Researcher: The target is a YfiR family protein from Pseudomonadota, possibly a single domain of it, and the binder is a 64-residue minibinder.

Target sequence: MINRFSPSACLIRITAWAAAALSCAGIACGAEAQTDGLSNSAEYITGFVHYVHWQGEDRLPAWTVCIVGDVPVEQDRVYAGRIVRGKPFAIHRIDAEAALNNCQVLDLSAADAATTDKLLARVRRQPILAVGSGSGFCTAGGQICLHLGGAPAAEQQKFEVNISAMREAALVVSSRLLTLGSSRTAGKDTP

Starting binder: MELTAEELYEIFRYLARRGLITLDEFEELKDYVMEQIEDPEERRLYREKFDFLRFEFLVRNGRQ

Predicted complex (target, then binder):
């Protein structure tokens, strides 16, 4: 019991941080944020579901995430115990021929290009959040494309939201997600 | 001065959204707030709120 934190000491530290933040609010504080960002698709998907709404979602028992390709199984623990709007996640590892109508999210981040194109054609205009890797995924009509792998450029966004694809799927996306990543519309980013 | 869980959460939200704390500091403050919540339903609500805020923090403040 000797190593237990004092509640008073913790409260003093919180209060001091709040006061320091207020003091710096009108002046740029120069410290750069640490680089420990999100590293896998599961961490992004659990976050995205906070910002995306499916029509009729109140009736869903869980957020079903369908996974195609070799996404590491150890990532499944990211979903364990996670609750969003009162619902847990359910993980379905499926092949490219499986039915998709129970999926709220389709993780294609580890799928090859041919499988990705086939599945994107199959989910077109269905209320399924397709998540893949690379800007070509968004160009192909996917809803969110991830930029995994940590490019060194300071201004590279970690994901991009395809607004046209979201609208076609009748998915409602919070504007806050658009400010956290980048976004495109068909007319804006199409030559 | 004593702050409620809601008041502490709003201060953390402000600090986290502006990048004024580190990830380690965020986790420490979250644990302190969660320890103050005795009601199981309220605890589950704040766990979801902190999970959401953690996502925003890492996306906004992580460098590539």
């Amino acid at each position: 019991m000797i190593n237990r934190f004092s509640p008073s000491a913790c409260l003093i530290r919180i209060t001091a941080w709040a006061a320091a933040a207020l003091s710096c609010a009108g002046i740029a504080c120069g410290a750069e944020a640490q680089t420990d960002g999100l590293s896998n698709s599961a961490e992004y998907i659990t976050g995205f579901v906070h910002y995306v709404h499916w029509q009729g979602e109140d009736r869903l028992p869980a957020w079903t995430v369908c996974i195609v390709g070799d996404v590491p199984v150890e990532q499944d623990r990211v979903y364990a115990g996670r609750i969003v709007r009162g619902k847990p996640f359910a993980i379905h590892r499926i092949d490219a021929e499986a039915a998709l109508n129970n999926c709220q999210v389709l993780d294609l981040s580890a799928a090859d290009a041919a499988t990705t194109d086939k599945l994107l054609a199959r989910v077109r205009r269905q209320p399924i959040l397709a998540v893949g890797s690379g800007s070509g995924f968004c160009t192909a009509g996917g809803q969110i494309c991830l930029h995994l792998g940590g490019a060194p450029a300071a201004e590279q966004q970690k994901f991009e939201v395809n607004i046209s694809a979201m609208r076609e799927a009748a998915l409602v996306v919070s504007s806050r997600l658009l400010t956290l990543g980048s976004s495109r519309t068909a007319g804006k980013d199409t030559p | 001065m004593e702050l409620t869980a809601e008041e502490l959460y709003e201060i953390f939200r402000y600090l986290a959204r502006r990048g004024l704390i580190t990830l380690d500091e965020f986790e420490e403050l979250k644990d302190y707030v969660m320890e103050q919540i005795e009601d199981p339903e309220e605890r589950r609500l704040y766990r979801e709120k902190f999970d959401f805020l953690r996502f925003e923090f890492l996306v906004r403040n992580g460098r590539q």

What is the site like?

Modeller: It includes a hydrophobic patch around target L38, Y44, G47, F48, Y51, F159 and L180, bordered by the positively charged R82 and R176. The binder meets it mainly with helix 3. All structures and outcomes here come from a prediction model, with no binding measured. The best design so far is the reference, and each new design is built from it and compared with it.

Researcher: The first mutation is Q64R, at the binder's tail, where glutamine grazes target A154. What happens?

Modeller: Predicted affinity is about the same, so the starting design remains the reference. The pose shifts and the arginine finds no steady partner, which probably leaves its charge little to contribute.

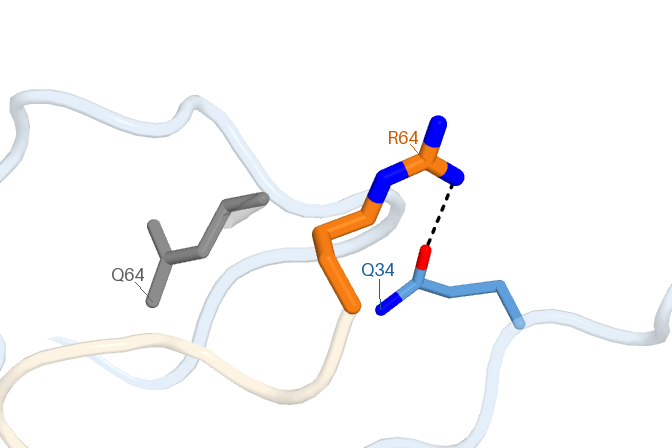
Q64R near target Q34, with the old binder overlaid on the new pose, the old side chain gray, the new one orange and target residues blue. These views use one predicted model apiece and draw its polar contacts as dashes; only those that persist from model to model count as bonds in the text.

Researcher: What about F55M? This helix 3 phenylalanine rests against target L38, Y44, G47, F48 and Y51.

Modeller: The score is essentially level, and the reference stays. The binder adopts a different pose, with methionine touching only G47 and F48 on the target. A flexible hydrophobic chain may adapt to the patch, but it does not reproduce the ring's fit.

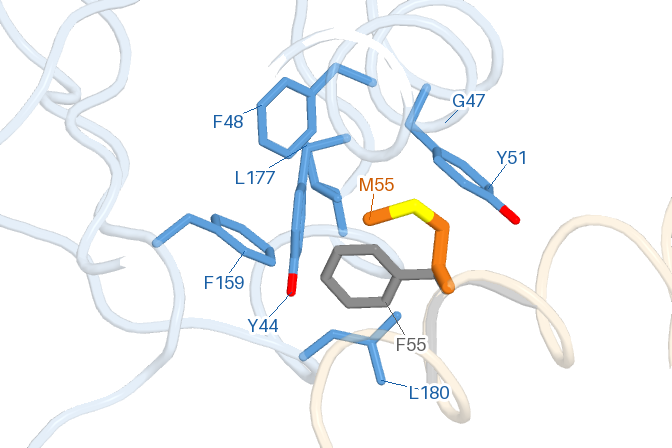
F55M among target Y44, G47, F48 and Y51, with the old binder overlaid on the new pose.

Researcher: Suppose Q64R is paired with E48Q. Binder E48 lies against target I83 and V84 and hydrogen-bonds to the backbone of R85.

Modeller: Predicted binding hardly changes, and neither is kept. Both new residues lack steady contacts, but in the shifted pose binder R54 forms a salt bridge with target E43, and binder F55 reaches target L180. Gains and losses may cancel.

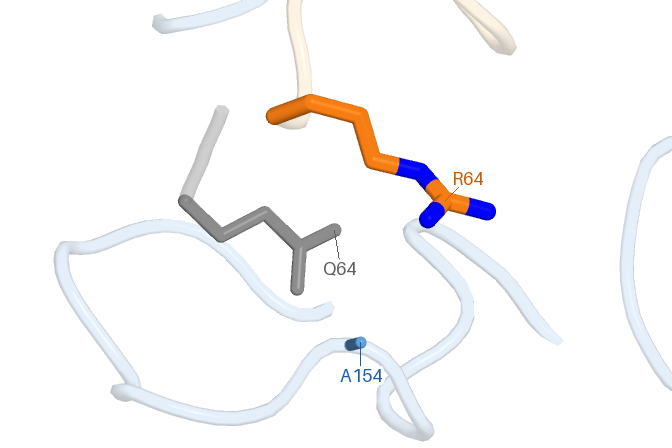
Q64R near target A154, with the old binder overlaid on the new pose.

Researcher: How does F52L fare? The binder's ring there sits against target H50 and Y51.

Modeller: It is predicted to stabilize the complex and becomes the reference. Leucine keeps both partners while the pose shifts, bringing binder L8 and Y32 onto target F5, and binder E28 onto target W17. A smaller side chain may let the helix settle more comfortably.

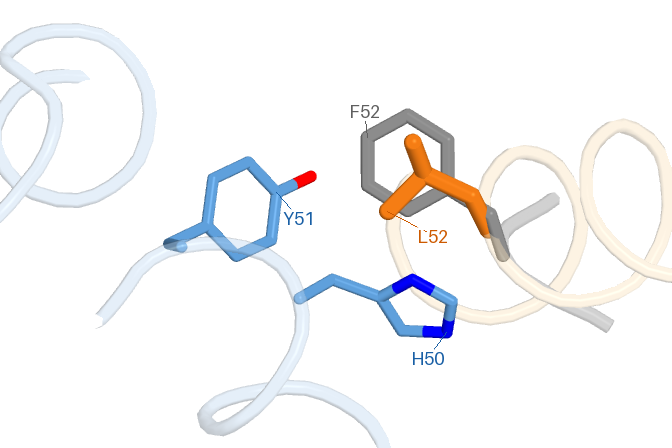
F52L beside target H50 and Y51.

Researcher: Now take L3F with R60Q. Binder L3 touches target P7 and shares a backbone hydrogen bond with F5. Binder R60 lies on target L180, close to R176.

Modeller: Predicted affinity rises, and both carry forward. The new phenylalanine touches target L11, and the glutamine retains L180. As the pose shifts, binder R63 gains a salt bridge to target D36. Removing a positive charge beside target R176 plausibly eases repulsion, though neither mutation is tested alone.

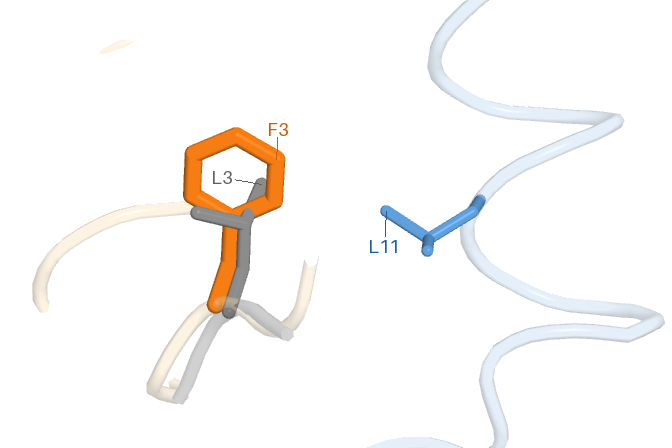
L3F beside target L11, with the old binder overlaid on the new pose.

Researcher: And L20W, in a binder loop that just brushes target A21?

Modeller: The score barely moves, so L20 stays. Tryptophan reaches target C24, but this contact outside the main patch seems to add little.

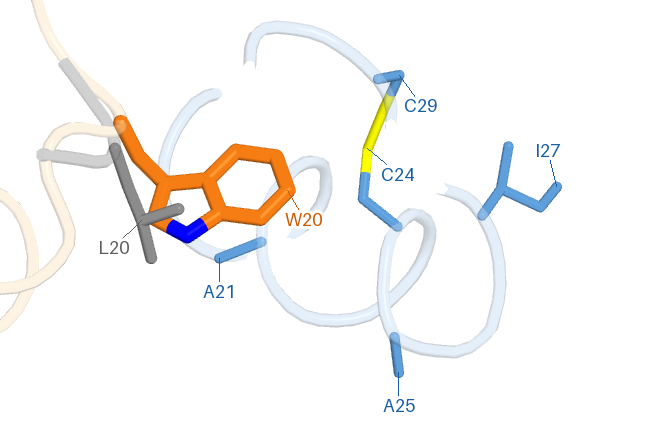
L20W near target A21, C24 and A25.

Researcher: What does F55I do to the position that contacts target L38, Y44, G47, F48 and Y51?

Modeller: It is predicted to bind far worse and is discarded. The model cannot place the binder with confidence, so there are no new contacts to interpret. Isoleucine branches next to the backbone and may lack the reach that phenylalanine and methionine have toward target G47 and F48.

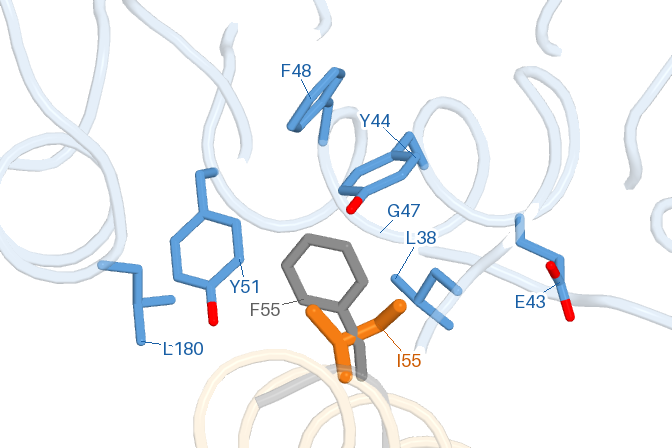
F55I overlaid on the reference pose, among target L38, Y44, G47, F48 and Y51.

Researcher: Q36K changes a helix 2 residue with no steady target contact. Does it matter?

Modeller: Predicted binding is about unchanged, and the reference stands. Lysine only skims target N3, so it probably remains mostly in solvent.

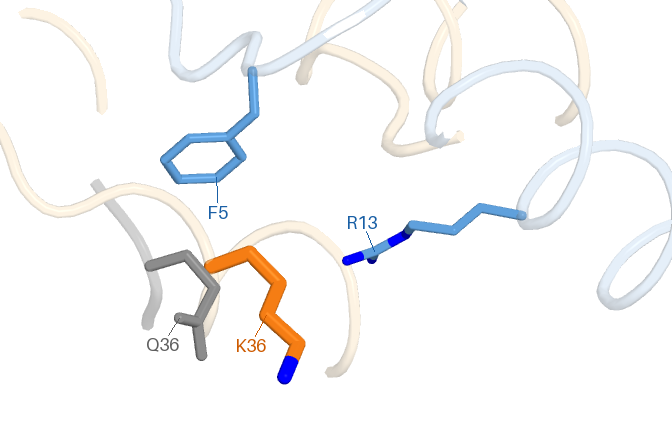
Q36K near target F5 and R13.

Researcher: Consider L15W, E42L and E56K together. Binder L15 grazes target A18 and A21, and E42 has no steady partner. Binder E56 touches target L180, hydrogen-bonds to Y51 and forms a salt bridge with R176.

Modeller: The combination is predicted to destabilize the complex severely, and it is dropped. In a shifted pose, the tryptophan brushes target L22, the leucine meets C10, and the lysine keeps only L180. Reversing the charge beside target R176 is the likeliest culprit, since the salt bridge and hydrogen bond both vanish, but the other mutations may contribute.

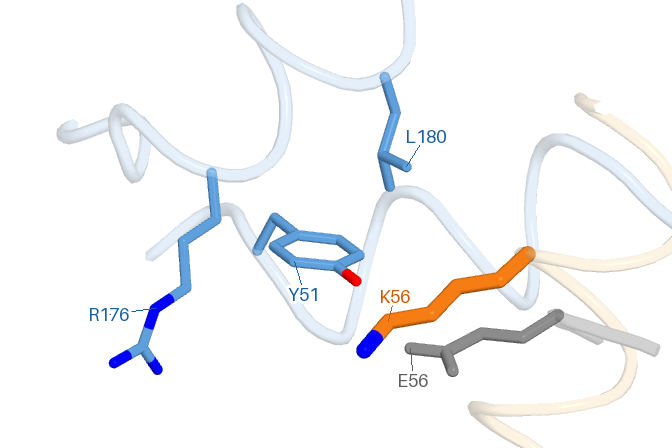
E56K near target Y51, R176 and L180.

Researcher: What follows from L52A, where the leucine contacts target H50 and Y51?

Modeller: This design is superior by the score and takes over as the reference. Alanine still touches target H50, and its backbone hydrogen-bonds to Y51. Binder F55 gains target L177, and binder E56 now presses against target R176. Less bulk here probably lets the neighbouring residues sit closer.

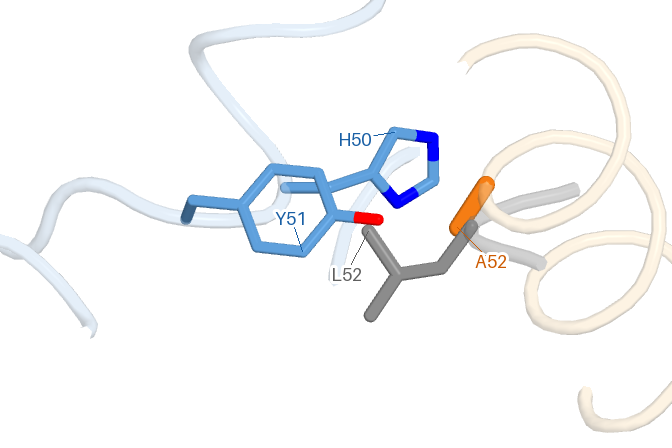
L52A beside target H50 and Y51.

Researcher: Another design combines T22I, L29Y, G62T and R63N. Binder T22 grazes target A33, and L29 touches target W17. The backbone of binder G62 bonds to target K158, while R63 touches target Q34 and makes backbone bonds with T35 and G37.

Modeller: Predicted affinity falls, so none is kept. The pose shifts, leaving isoleucine without a steady partner, tyrosine on target I14, threonine against K158 and asparagine bonded to Q157. The tail loses its backbone hydrogen bonds, perhaps because threonine cannot bend as glycine does, though the four effects cannot be separated.

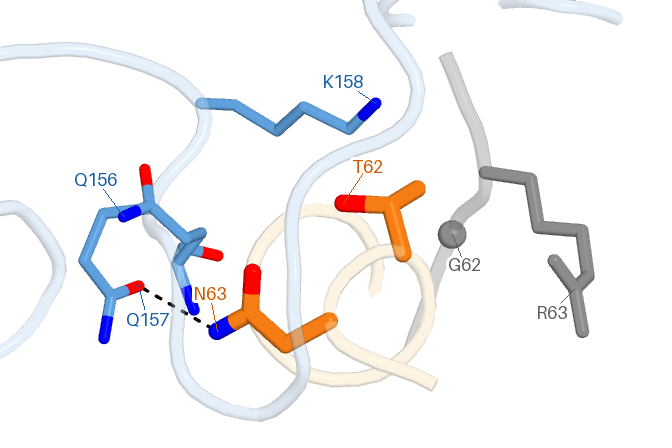
R63N and G62T near target Q156, Q157 and K158, with the old binder overlaid on the new pose.

Researcher: What about L23Y, R44Q, R47K and E48Q? Binder L23 touches target T35, and R47 has no steady contact. Binder R44 skims target I83, R85 and G86, while E48 lies on I83 and V84 and bonds to the backbone of R85 and G86.

Modeller: Together they are predicted to strengthen binding, and all four enter the reference. The pose shifts and both glutamines rest on target I83, with binder Q48 preserving the backbone bonds. The tyrosine has no steady partner, and the lysine sits near target R82, a like charge. Neutral polar side chains may suit this loop, but E48Q brought no gain in its earlier pairing, and no single mutation can take the credit.

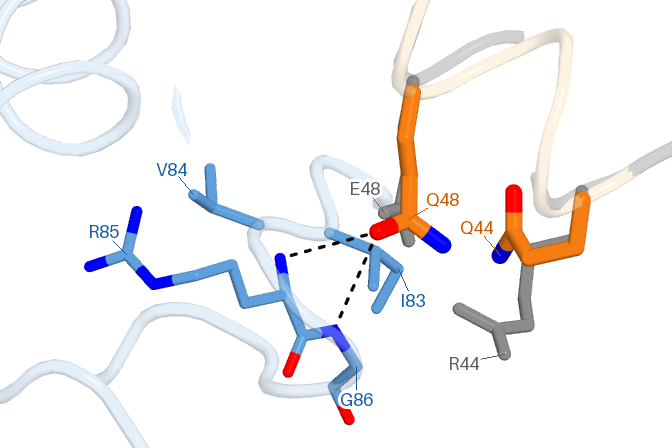
E48Q and R44Q along target I83, V84, R85 and G86, with the old binder overlaid on the new pose.

Researcher: Then there is R17Q with F55M and R63L. Binder R17 lies against target R176, and R63 now just grazes target G37. Binder F55 contacts target L38, Y44, G47, F48, Y51, L177 and L180.

Modeller: The design is far inferior by the score, and the reference holds. No reliable pose emerges. F55M alone was tolerated in the starting design, so either the present fit depends more on the ring or the other mutations do the damage.

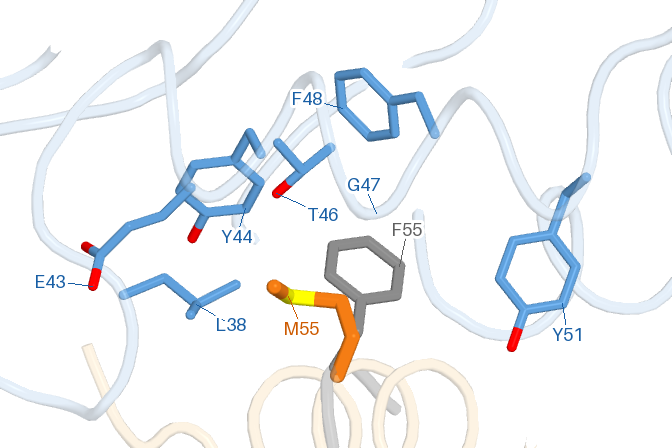
F55M overlaid on the reference pose, among target L38, Y44, G47, F48 and Y51.

Researcher: A52F restores the original residue where alanine touches target H50 and bonds to Y51 through its backbone. What is the result?

Modeller: It is predicted to weaken binding sharply, so alanine stays. The ring contacts target H50 and Y51, but the pose shifts and binder Q48 loses its bonds to target R85 and G86. The bulk probably pushes the helix out of place, consistent with the predicted gains from phenylalanine to leucine to alanine.

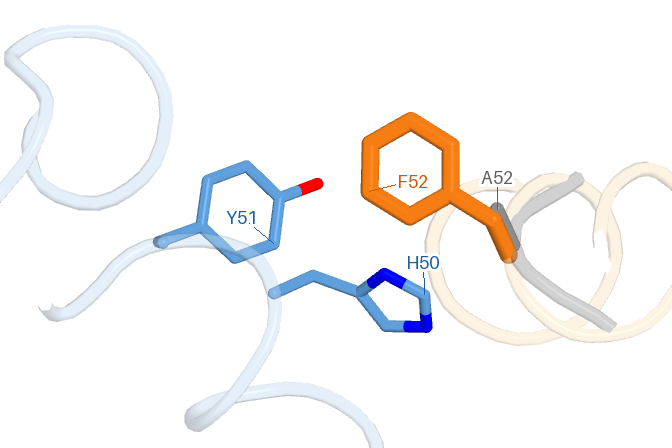
A52F beside target H50 and Y51, with the old binder overlaid on the new pose.

Researcher: How about Y9F, F12I and N61F? None of these binder residues has a steady target contact.

Modeller: The design is predicted to bind better and becomes the reference. Binder F9 and I12 still have no steady partners, and F61 merely brushes target Q34. The pose shifts, and binder R63 gains a backbone bond to target D36. These contacts do not clearly explain the gain, which might come from packing within the binder.

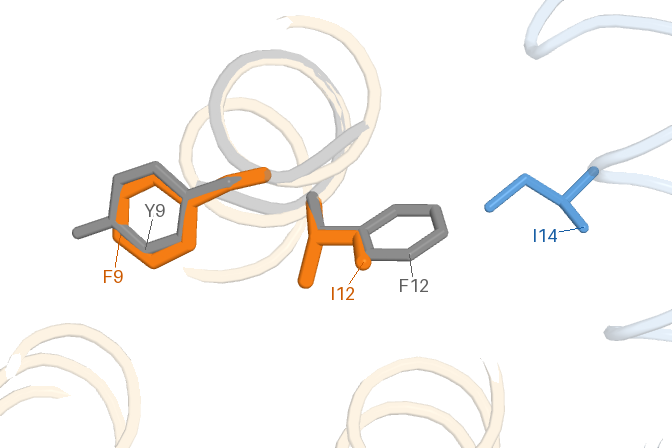
F12I and Y9F near target I14, with the old binder overlaid on the new pose.

Researcher: Which design is best overall?

Modeller: That one. It is predicted to bind far better than the start, with a confidently modelled interface. It carries L3F, Y9F, F12I, L23Y, R44Q, R47K, E48Q, F52A, R60Q and N61F.

Final binder: MEFTAEELFEIIRYLARRGLITYDEFEELKDYVMEQIEDPEERQLYKQKFDALRFEFLVQFGRQ

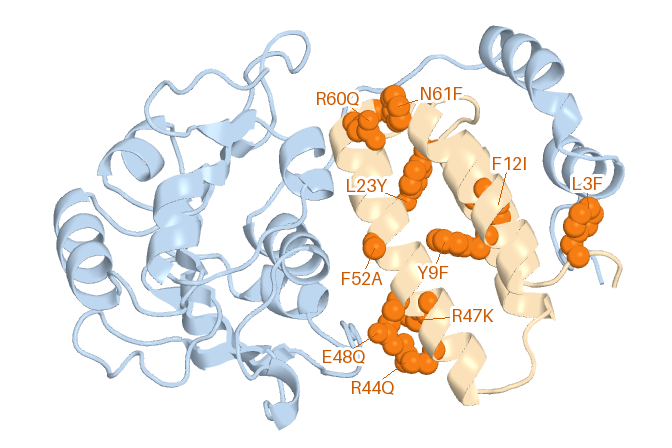
The whole final complex, with the target pale blue, the binder pale orange and side chains that differ from the start as orange spheres.

Researcher: So what does this target want from a binder?

Modeller: The predictions favor an interface carried by helix 3. At binder position 55 they favor phenylalanine, spread over the patch around target G47 and F48, with hydrophobic L58 and V59 covering target L38, F159 and L180. Position 52 does best small, leaving room for target H50 and Y51.

At the edges, the best design pairs acidic D51 and E56 with target R82 and R176. It uses glutamine at 44 and 48 along the target's I83 to G86 loop, and at 60 to hydrogen-bond with target R176, although those glutamines all arrived alongside other mutations.

The predictions argue against bulk at 52 and isoleucine at 55. Less certainly, they argue against a positive charge at 56 and against disturbing the tail's backbone hydrogen bonds.